# Mutating a nanobody against UPF0102 protein A2W24_02590

The starting design is a nanobody (VHH) with no reliably modelled position on its target, UPF0102 protein A2W24_02590 from the Patescibacteria group. All structures and outcomes here are computed, so they are plausible estimates rather than measurements.

Target: MKQFNRQTGKKAEALAVAVLREKGYKILEQNWGNKFGEIDIIAQDGKTLVFVEVKAKTGTNLGTPEEMVGQGKLGKVQQMAMRYLEGKDVPCRIDVVAVVLEASGELERLTHYENVY

Starting design: EVQLVESGGGLVQPGGSLRLSCAASGFTFGDAFISWVRQAPGKGLEWIGRILGEAYRNYNPSLKSLVTISRDNSKNTLYLQMNSLRAEDTATYYCAKPKTAGNLGTSVDYLAYWGQGTTVTVSS

Folding the sequences together gives this model.
Amino acid sequence: MKQFNRQTGKKAEALAVAVLREKGYKILEQNWGNKFGEIDIIAQDGKTLVFVEVKAKTGTNLGTPEEMVGQGKLGKVQQMAMRYLEGKDVPCRIDVVAVVLEASGELERLTHYENVY
Amino acid sequence: EVQLVESGGGLVQPGGSLRLSCAASGFTFGDAFISWVRQAPGKGLEWIGRILGEAYRNYNPSLKSLVTISRDNSKNTLYLQMNSLRAEDTATYYCAKPKTAGNLGTSVDYLAYWGQGTTVTVSS
Repeated sequence: MKQFNRQTGKKAEALAVAVLREKGYKILEQNWGNKFGEIDIIAQDGKTLVFVEVKAKTGTNLGTPEEMVGQGKLGKVQQMAMRYLEGKDVPCRIDVVAVVLEASGELERLTHYENVY
Repeated sequence: EVQLVESGGGLVQPGGSLRLSCAASGFTFGDAFISWVRQAPGKGLEWIGRILGEAYRNYNPSLKSLVTISRDNSKNTLYLQMNSLRAEDTATYYCAKPKTAGNLGTSVDYLAYWGQGTTVTVSS
């Protein structure tokens, strides 16, 4: 259970990277941050910087990964994004990649939600 | 324009093996998400598996021991290796691609671009 959850998180982030790359994004950073917070993926979609939160679950019996991404977490991602930007005035947005894996570890569902904050 | 062309189907005896090919064009192949799907006569579509970008393969659990998906990026070609074939594996086999990778499931409903298919007949 706990080892599967660690593998779930690593697989989910790798799948999110693969999805973003298939859509033509350039991956700039993974797990960027400091002791105050972390951004899972920072990517470039054309001229726009994209700050991505990855949320994963095994199955949906206890709720969906979308239900686990609250305004508080997205607010913290925004705060870390502001630190990454260092006052630069560039187009940016916050996205979520929600990943559901089967018990076997196979991908059941993935949804990329753009501009969620 | 996205194009997918299957080949390699034919008649094979039970217990035999066959490798199907899917030639792809019109998109960046190495980053692509492409599925194999089959339809037996008189039945619905059955998702076999898919390649997820460079590193990941995802299989229908009931077929996982019988099939292997691979690719050759220099030829922009996806392969489906099938072993220990049975009469129930008789079907038209398709490769198919979602319109976007940002909305994925195990259902064939997310697949937007389809090849014309290649027919495999498993018969004595």

Residues are numbered sequentially along each chain, not by an antibody scheme. All mutations are in the binder. Each design is built on and compared with the template, the highest-ranking design so far.

## Design 1: N58S and G105T

With N58S in CDR2 and G105T in CDR3, the design ranks lower. Neither it nor the template has a dependable pose, so contacts cannot explain the difference.

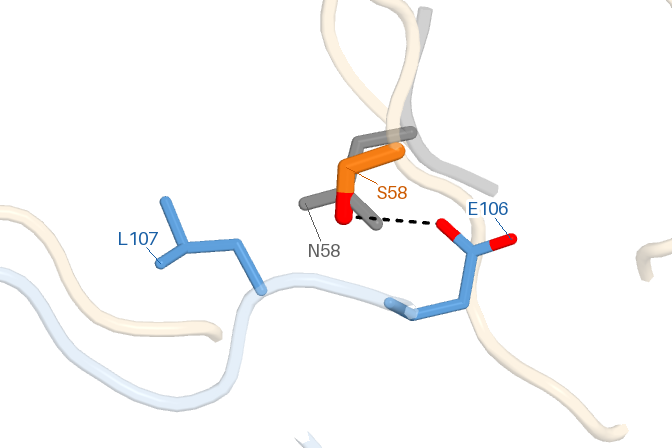
N58S beside target E106 and L107, with the old side chain gray, the new one orange and target residues blue. These views use one predicted model apiece and draw its polar contacts as dashes; the text counts only contacts that most of the models share.

## Design 2: A32W and T100N

Pairing A32W in CDR1 with T100N in CDR3 ranks lower. Tryptophan adds bulk and asparagine replaces a branched side chain with an amide, but the pose is too uncertain to show which matters.

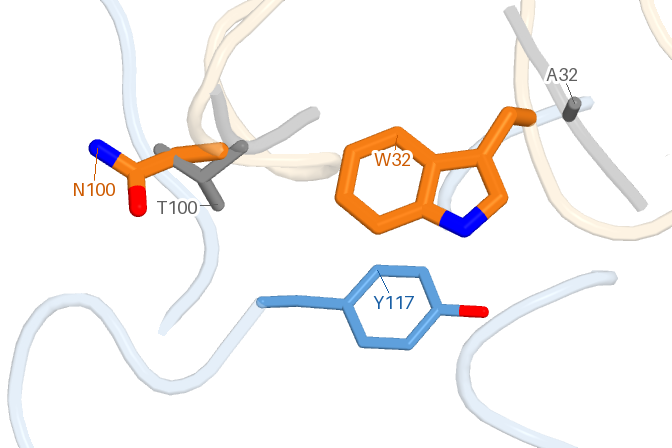
T100N and A32W with target Y117, the old binder laid onto the new pose.

## Design 3: K97R and G102H

The CDR3 mutations K97R and G102H give a design that ranks lower. Arginine keeps the positive charge, while histidine restricts a flexible glycine position. No trustworthy interface emerges to interpret.

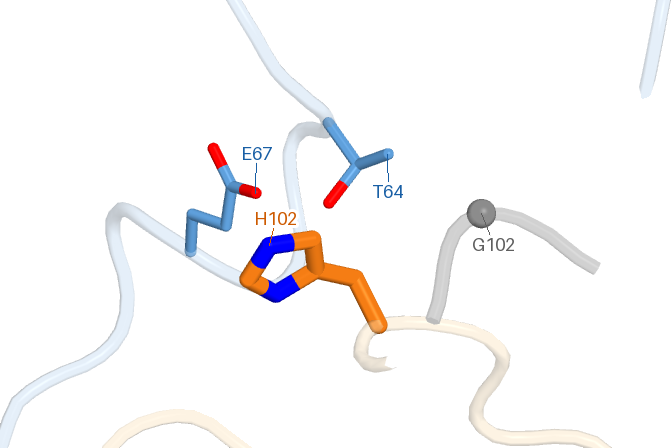
G102H with target T64 and E67, the old binder laid onto the new pose.

## Design 4: T106K

On its own, T106K in CDR3 ranks lower. It adds a long, positively charged side chain, but the binder's placement remains unresolved.

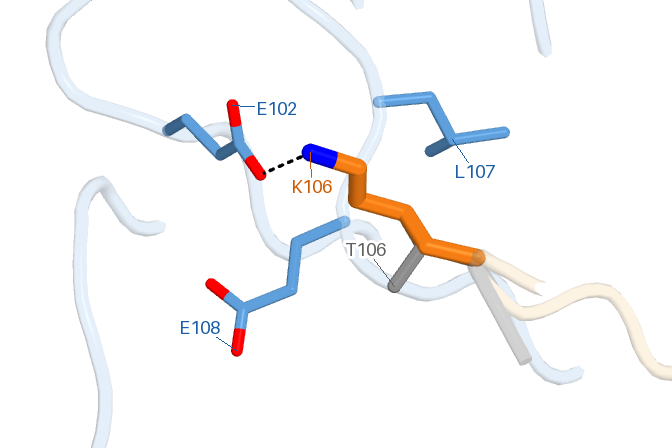
T106K with target E102, L107 and E108.

## Design 5: A101L and G102E

Combining A101L and G102E in CDR3 ranks lower. These neighbours gain hydrophobic bulk and a negative charge, respectively, with no reliable contacts to explain the result. The starting design remains the template.

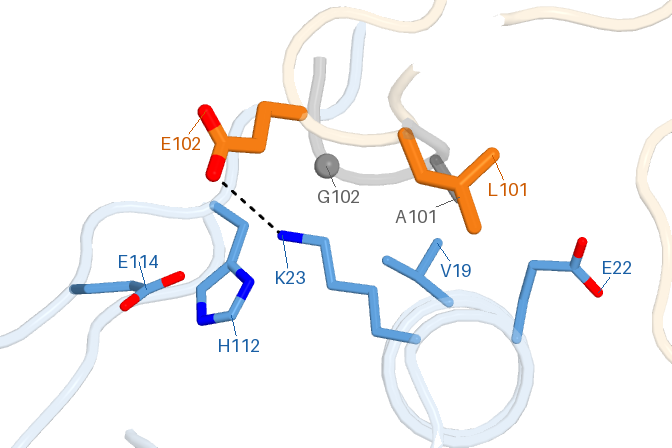
A101L and G102E with target V19, E22, K23, H112 and E114.

## Design 6: D31H and Y56F

With D31H in CDR1 and Y56F in CDR2, the design ranks far higher. The binder now has a defined pose: its H31 rests against target R21 and E22, and its F56 against target K11, A14 and L15, all helical residues.

Removing the aspartate may relieve repulsion from target E22. Removing the tyrosine hydroxyl may suit a surface made of alanine, leucine and the hydrocarbon stem of lysine. This design cannot separate the two effects, and both mutations enter the template.

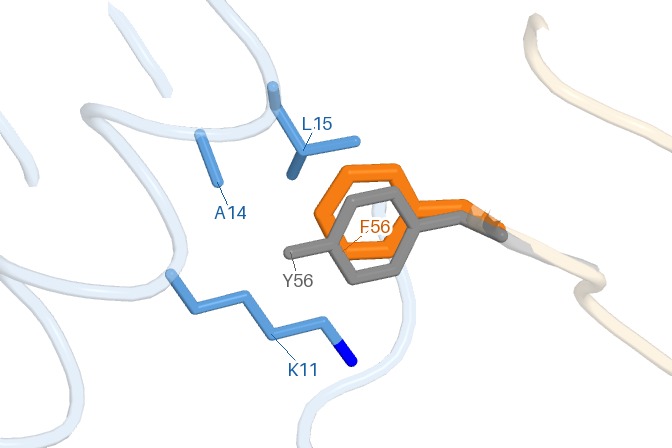
Y56F with target K11, A14 and L15.

## Design 7: G102L and L104M

Introducing G102L and L104M in CDR3 makes the design rank far lower. In the template, binder G102 and L104 form backbone-to-backbone hydrogen bonds with target strand residues H112 and L110, respectively, and L104 also lies against L110.

The variant loses its dependable pose. A side chain at binder position 102 may obstruct this pairing, consistent with the lower rankings of designs carrying histidine or glutamate there, although each carries a second mutation. The template stays.

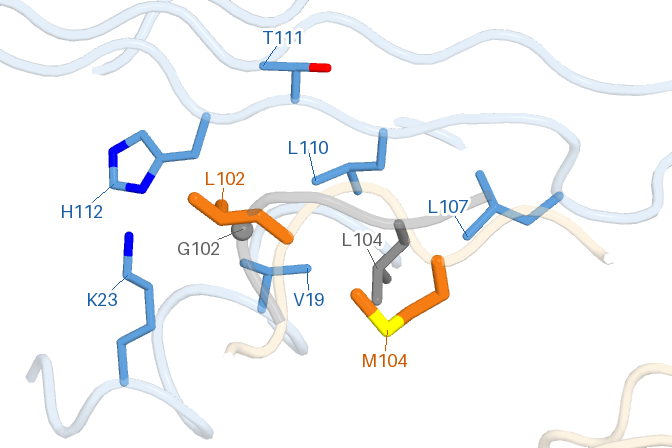
G102L and L104M laid onto the template's pose, with target V19, K23, L107, L110, T111 and H112.

## Design 8: F33A and A55E

F33A in CDR1 together with A55E in CDR2 ranks higher. Binder F33 presses against target A18, V19 and E22, whereas A33 only grazes E22. Binder A55 has no consistent contact, and E55 just brushes target A14.

The interface also shifts elsewhere. Binder L52 moves from target L107 to A18, binder T100 meets target K23, and the backbone of binder A101 hydrogen-bonds to target E22. In exchange, binder R50 loses its hydrogen bond to the target L107 backbone, and binder L104 stops packing against target L110.

Removing the ring plausibly lets the loops settle against the helix, though neither mutation can be credited alone. Both carry forward.

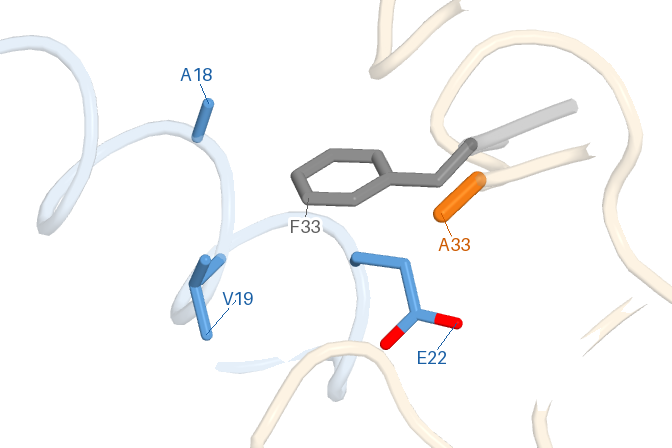
F33A with target A18, V19 and E22.

## Design 9: A32H

The CDR1 mutation A32H ranks far lower. Binder A32 makes only glancing contact with target E22, yet with histidine the pose becomes uncertain. Room here may be limited, which would also fit the earlier tryptophan design. The template keeps alanine.

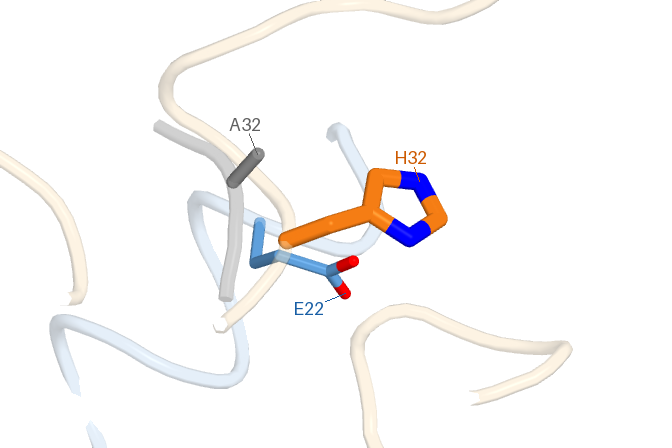
A32H laid onto the template's pose, with target E22.

## Design 10: T106K

On the current template, T106K ranks higher. Binder T106 scarcely reaches target L107 and E108, while K106 forms salt bridges with target loop residues E102 and E106. Lysine's length and charge appear well matched to this acidic patch, and it joins the template.

The same mutation ranks lower in design 4. Presumably the charge helps only once the rest of the interface holds it near its partners.

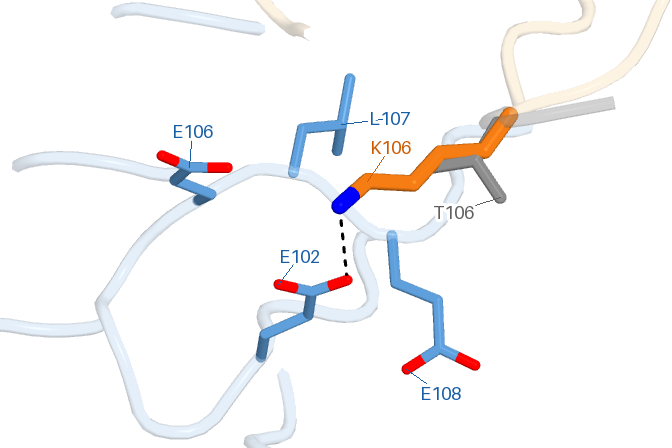
T106K with target E102, E106, L107 and E108.

## Design 11: N103D

With N103D in CDR3, the design ranks far lower. Both side chains merely skim target L110 and T111, so the contacts do not explain the drop. A negative charge may be unwelcome at a site rich in glutamates. Asparagine stays.

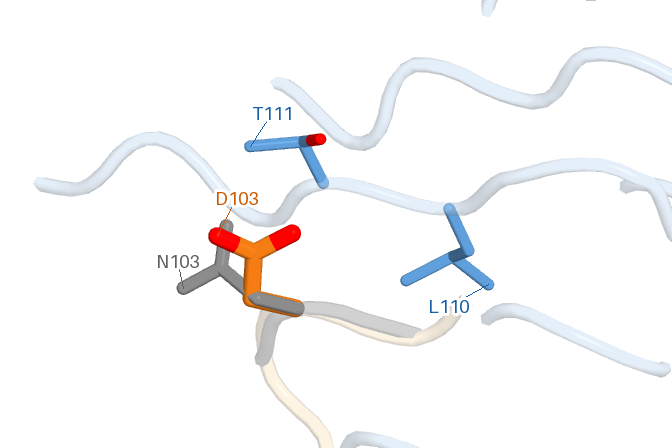
N103D with target L110 and T111.

## Design 12: F56M

The design carrying F56M in CDR2 ranks far lower. Binder F56 covers target A14, L15 and A18, but with methionine the binder cannot be placed reliably. Both residues are hydrophobic, which suggests that the ring's flat, rigid shape matters too. The template is unchanged.

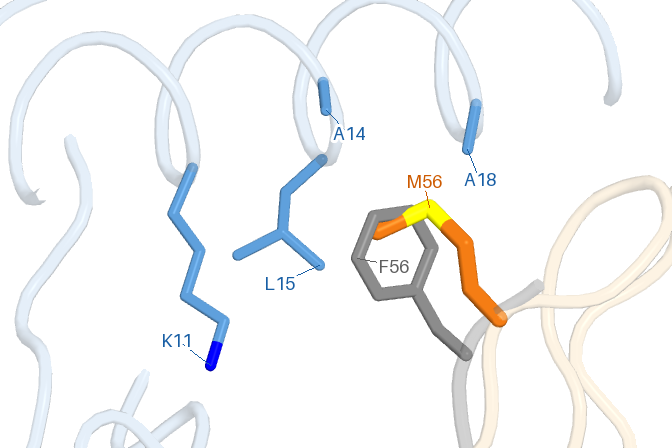
F56M with target K11, A14, L15 and A18.

## Design 13: A33G

A33G in CDR1 ranks far lower. Binder A33 has only a light touch on target E22, yet the glycine variant has no settled pose. Glycine may loosen the backbone or remove a methyl group that supports nearby loops. Alanine, which is retained, may balance small size with stability.

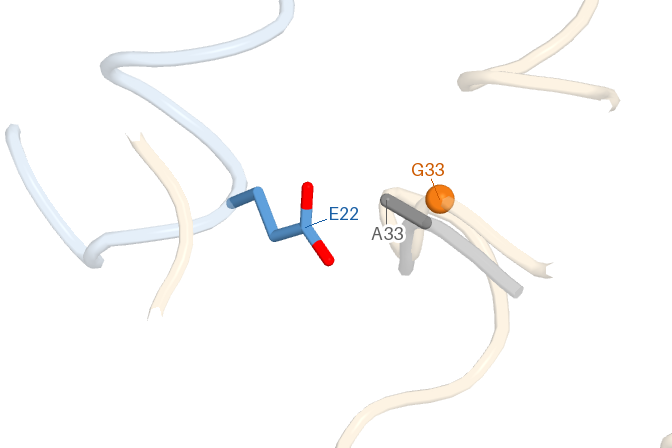
A33G with target E22.

## Design 14: K97R

Made alone, K97R in CDR3 ranks far lower. Binder K97 forms a salt bridge with target E22, which arginine hardly contacts. Binder H31 gains packing against E22, while binder T100 loses target K23.

The charge is the same, so the likely problem is geometry: arginine's broad, flat tip may not fit where lysine's compact amine does. The template keeps lysine.

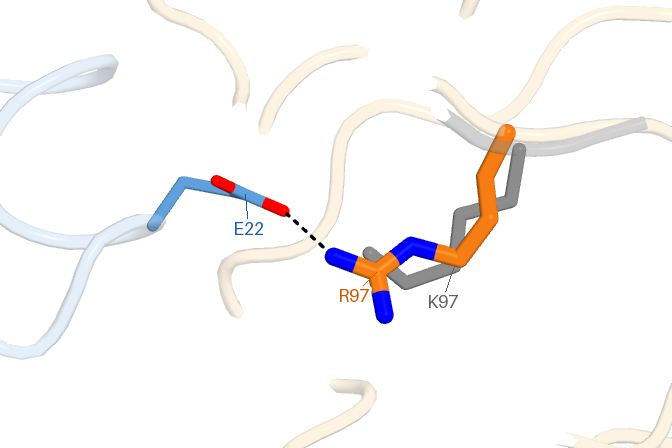
K97R with target E22.

## Design 15: L52I and F56Y

Together, the CDR2 mutations L52I and F56Y rank far lower. Binder position 52 switches from target A18 to L15. Binder Y56 keeps target L15 but leaves A14 and A18 for K11 and L107, hydrogen-bonding to the L107 backbone.

Binder R50 also bonds to that backbone, and binder H31 gains packing against target E22. Binder A101 replaces T100 against target K23, giving up its packing against target V19 and its backbone hydrogen bond to E22.

The tyrosine hydroxyl may draw the binder toward the target loop at the expense of the helix. That fits design 6, but isoleucine's different branching could also contribute. Neither mutation is kept.

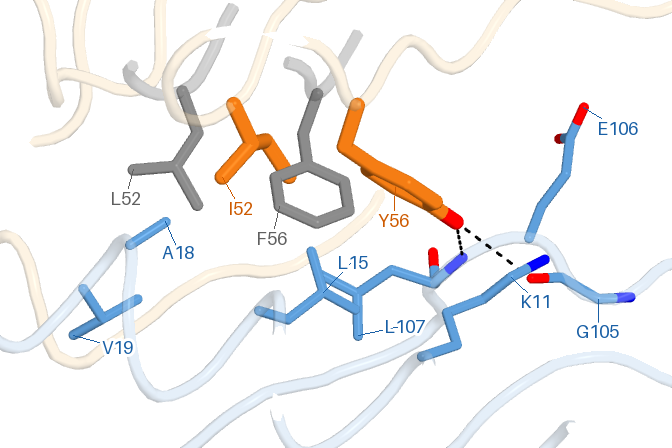
F56Y and L52I with target residues including K11, L15, A18, V19 and L107.

## Design 16: N58S

With N58S alone in CDR2, the design ranks higher and becomes the template. Binder N58 sits at the fringe of target E106 and L107, whereas S58 nestles against E106. The shorter side chain may let CDR2 approach this loop more closely. The lower ranking in design 1 could reflect the accompanying G105T or the unsettled starting pose.

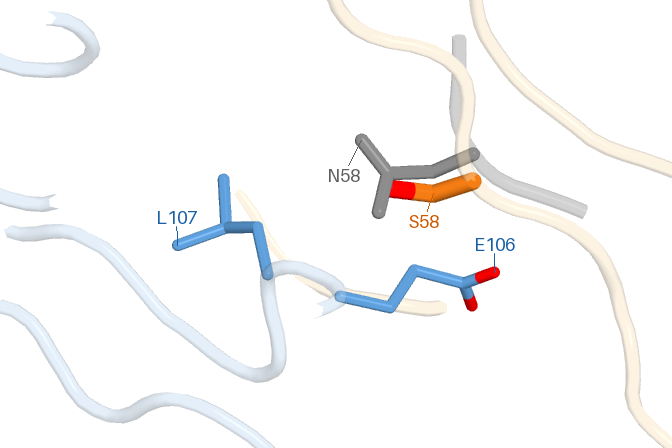
N58S with target E106 and L107.

## The final design

Design 16 is the best overall, ranking far higher than the start with a confidently predicted interface. It carries D31H, F33A, A55E, Y56F, N58S and T106K.

Final sequence: EVQLVESGGGLVQPGGSLRLSCAASGFTFGHAAISWVRQAPGKGLEWIGRILGEEFRSYNPSLKSLVTISRDNSKNTLYLQMNSLRAEDTATYYCAKPKTAGNLGKSVDYLAYWGQGTTVTVSS

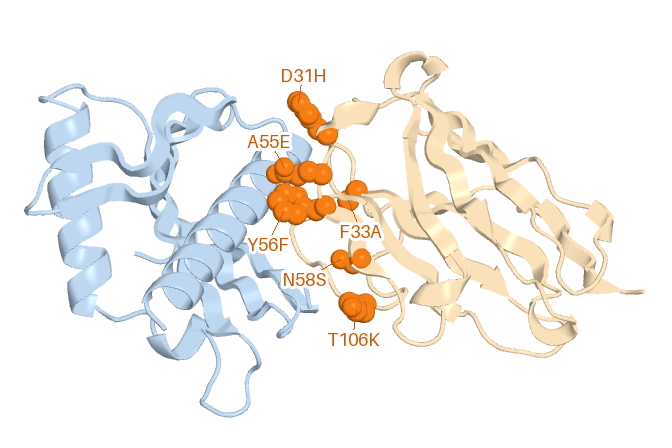
The final complex, with the target pale blue, the binder pale orange and side chains that differ from the start as orange spheres.

## What this target wants from a binder

Along the target helix, the predictions favor closely fitted hydrophobic side chains: phenylalanine at binder position 56 over target K11, A14, L15 and A18, and leucine at 52 against A18. Farther along, target E22 takes a salt bridge from binder K97 and a backbone hydrogen bond from binder A101. Binder H31 and T100 flank these contacts, meeting target R21 and K23.

At the target strand, the favored designs pair the backbones of binder G102 and L104 with target H112 and L110. At the acidic loop, they supply positive charge: binder K106 reaches target E102 and E106, and binder framework K64 also pairs with E106. The binder's small S58 and its Y59 backbone contact the same glutamate.

In the binder, the predictions favor alanine at 32 and 33. They argue against bulk at 32, glycine at 33, methionine at 56, arginine at 97 and aspartate at 103. Tyrosine at 56 and replacements for G102 also look unfavorable, though that evidence comes only from paired mutations.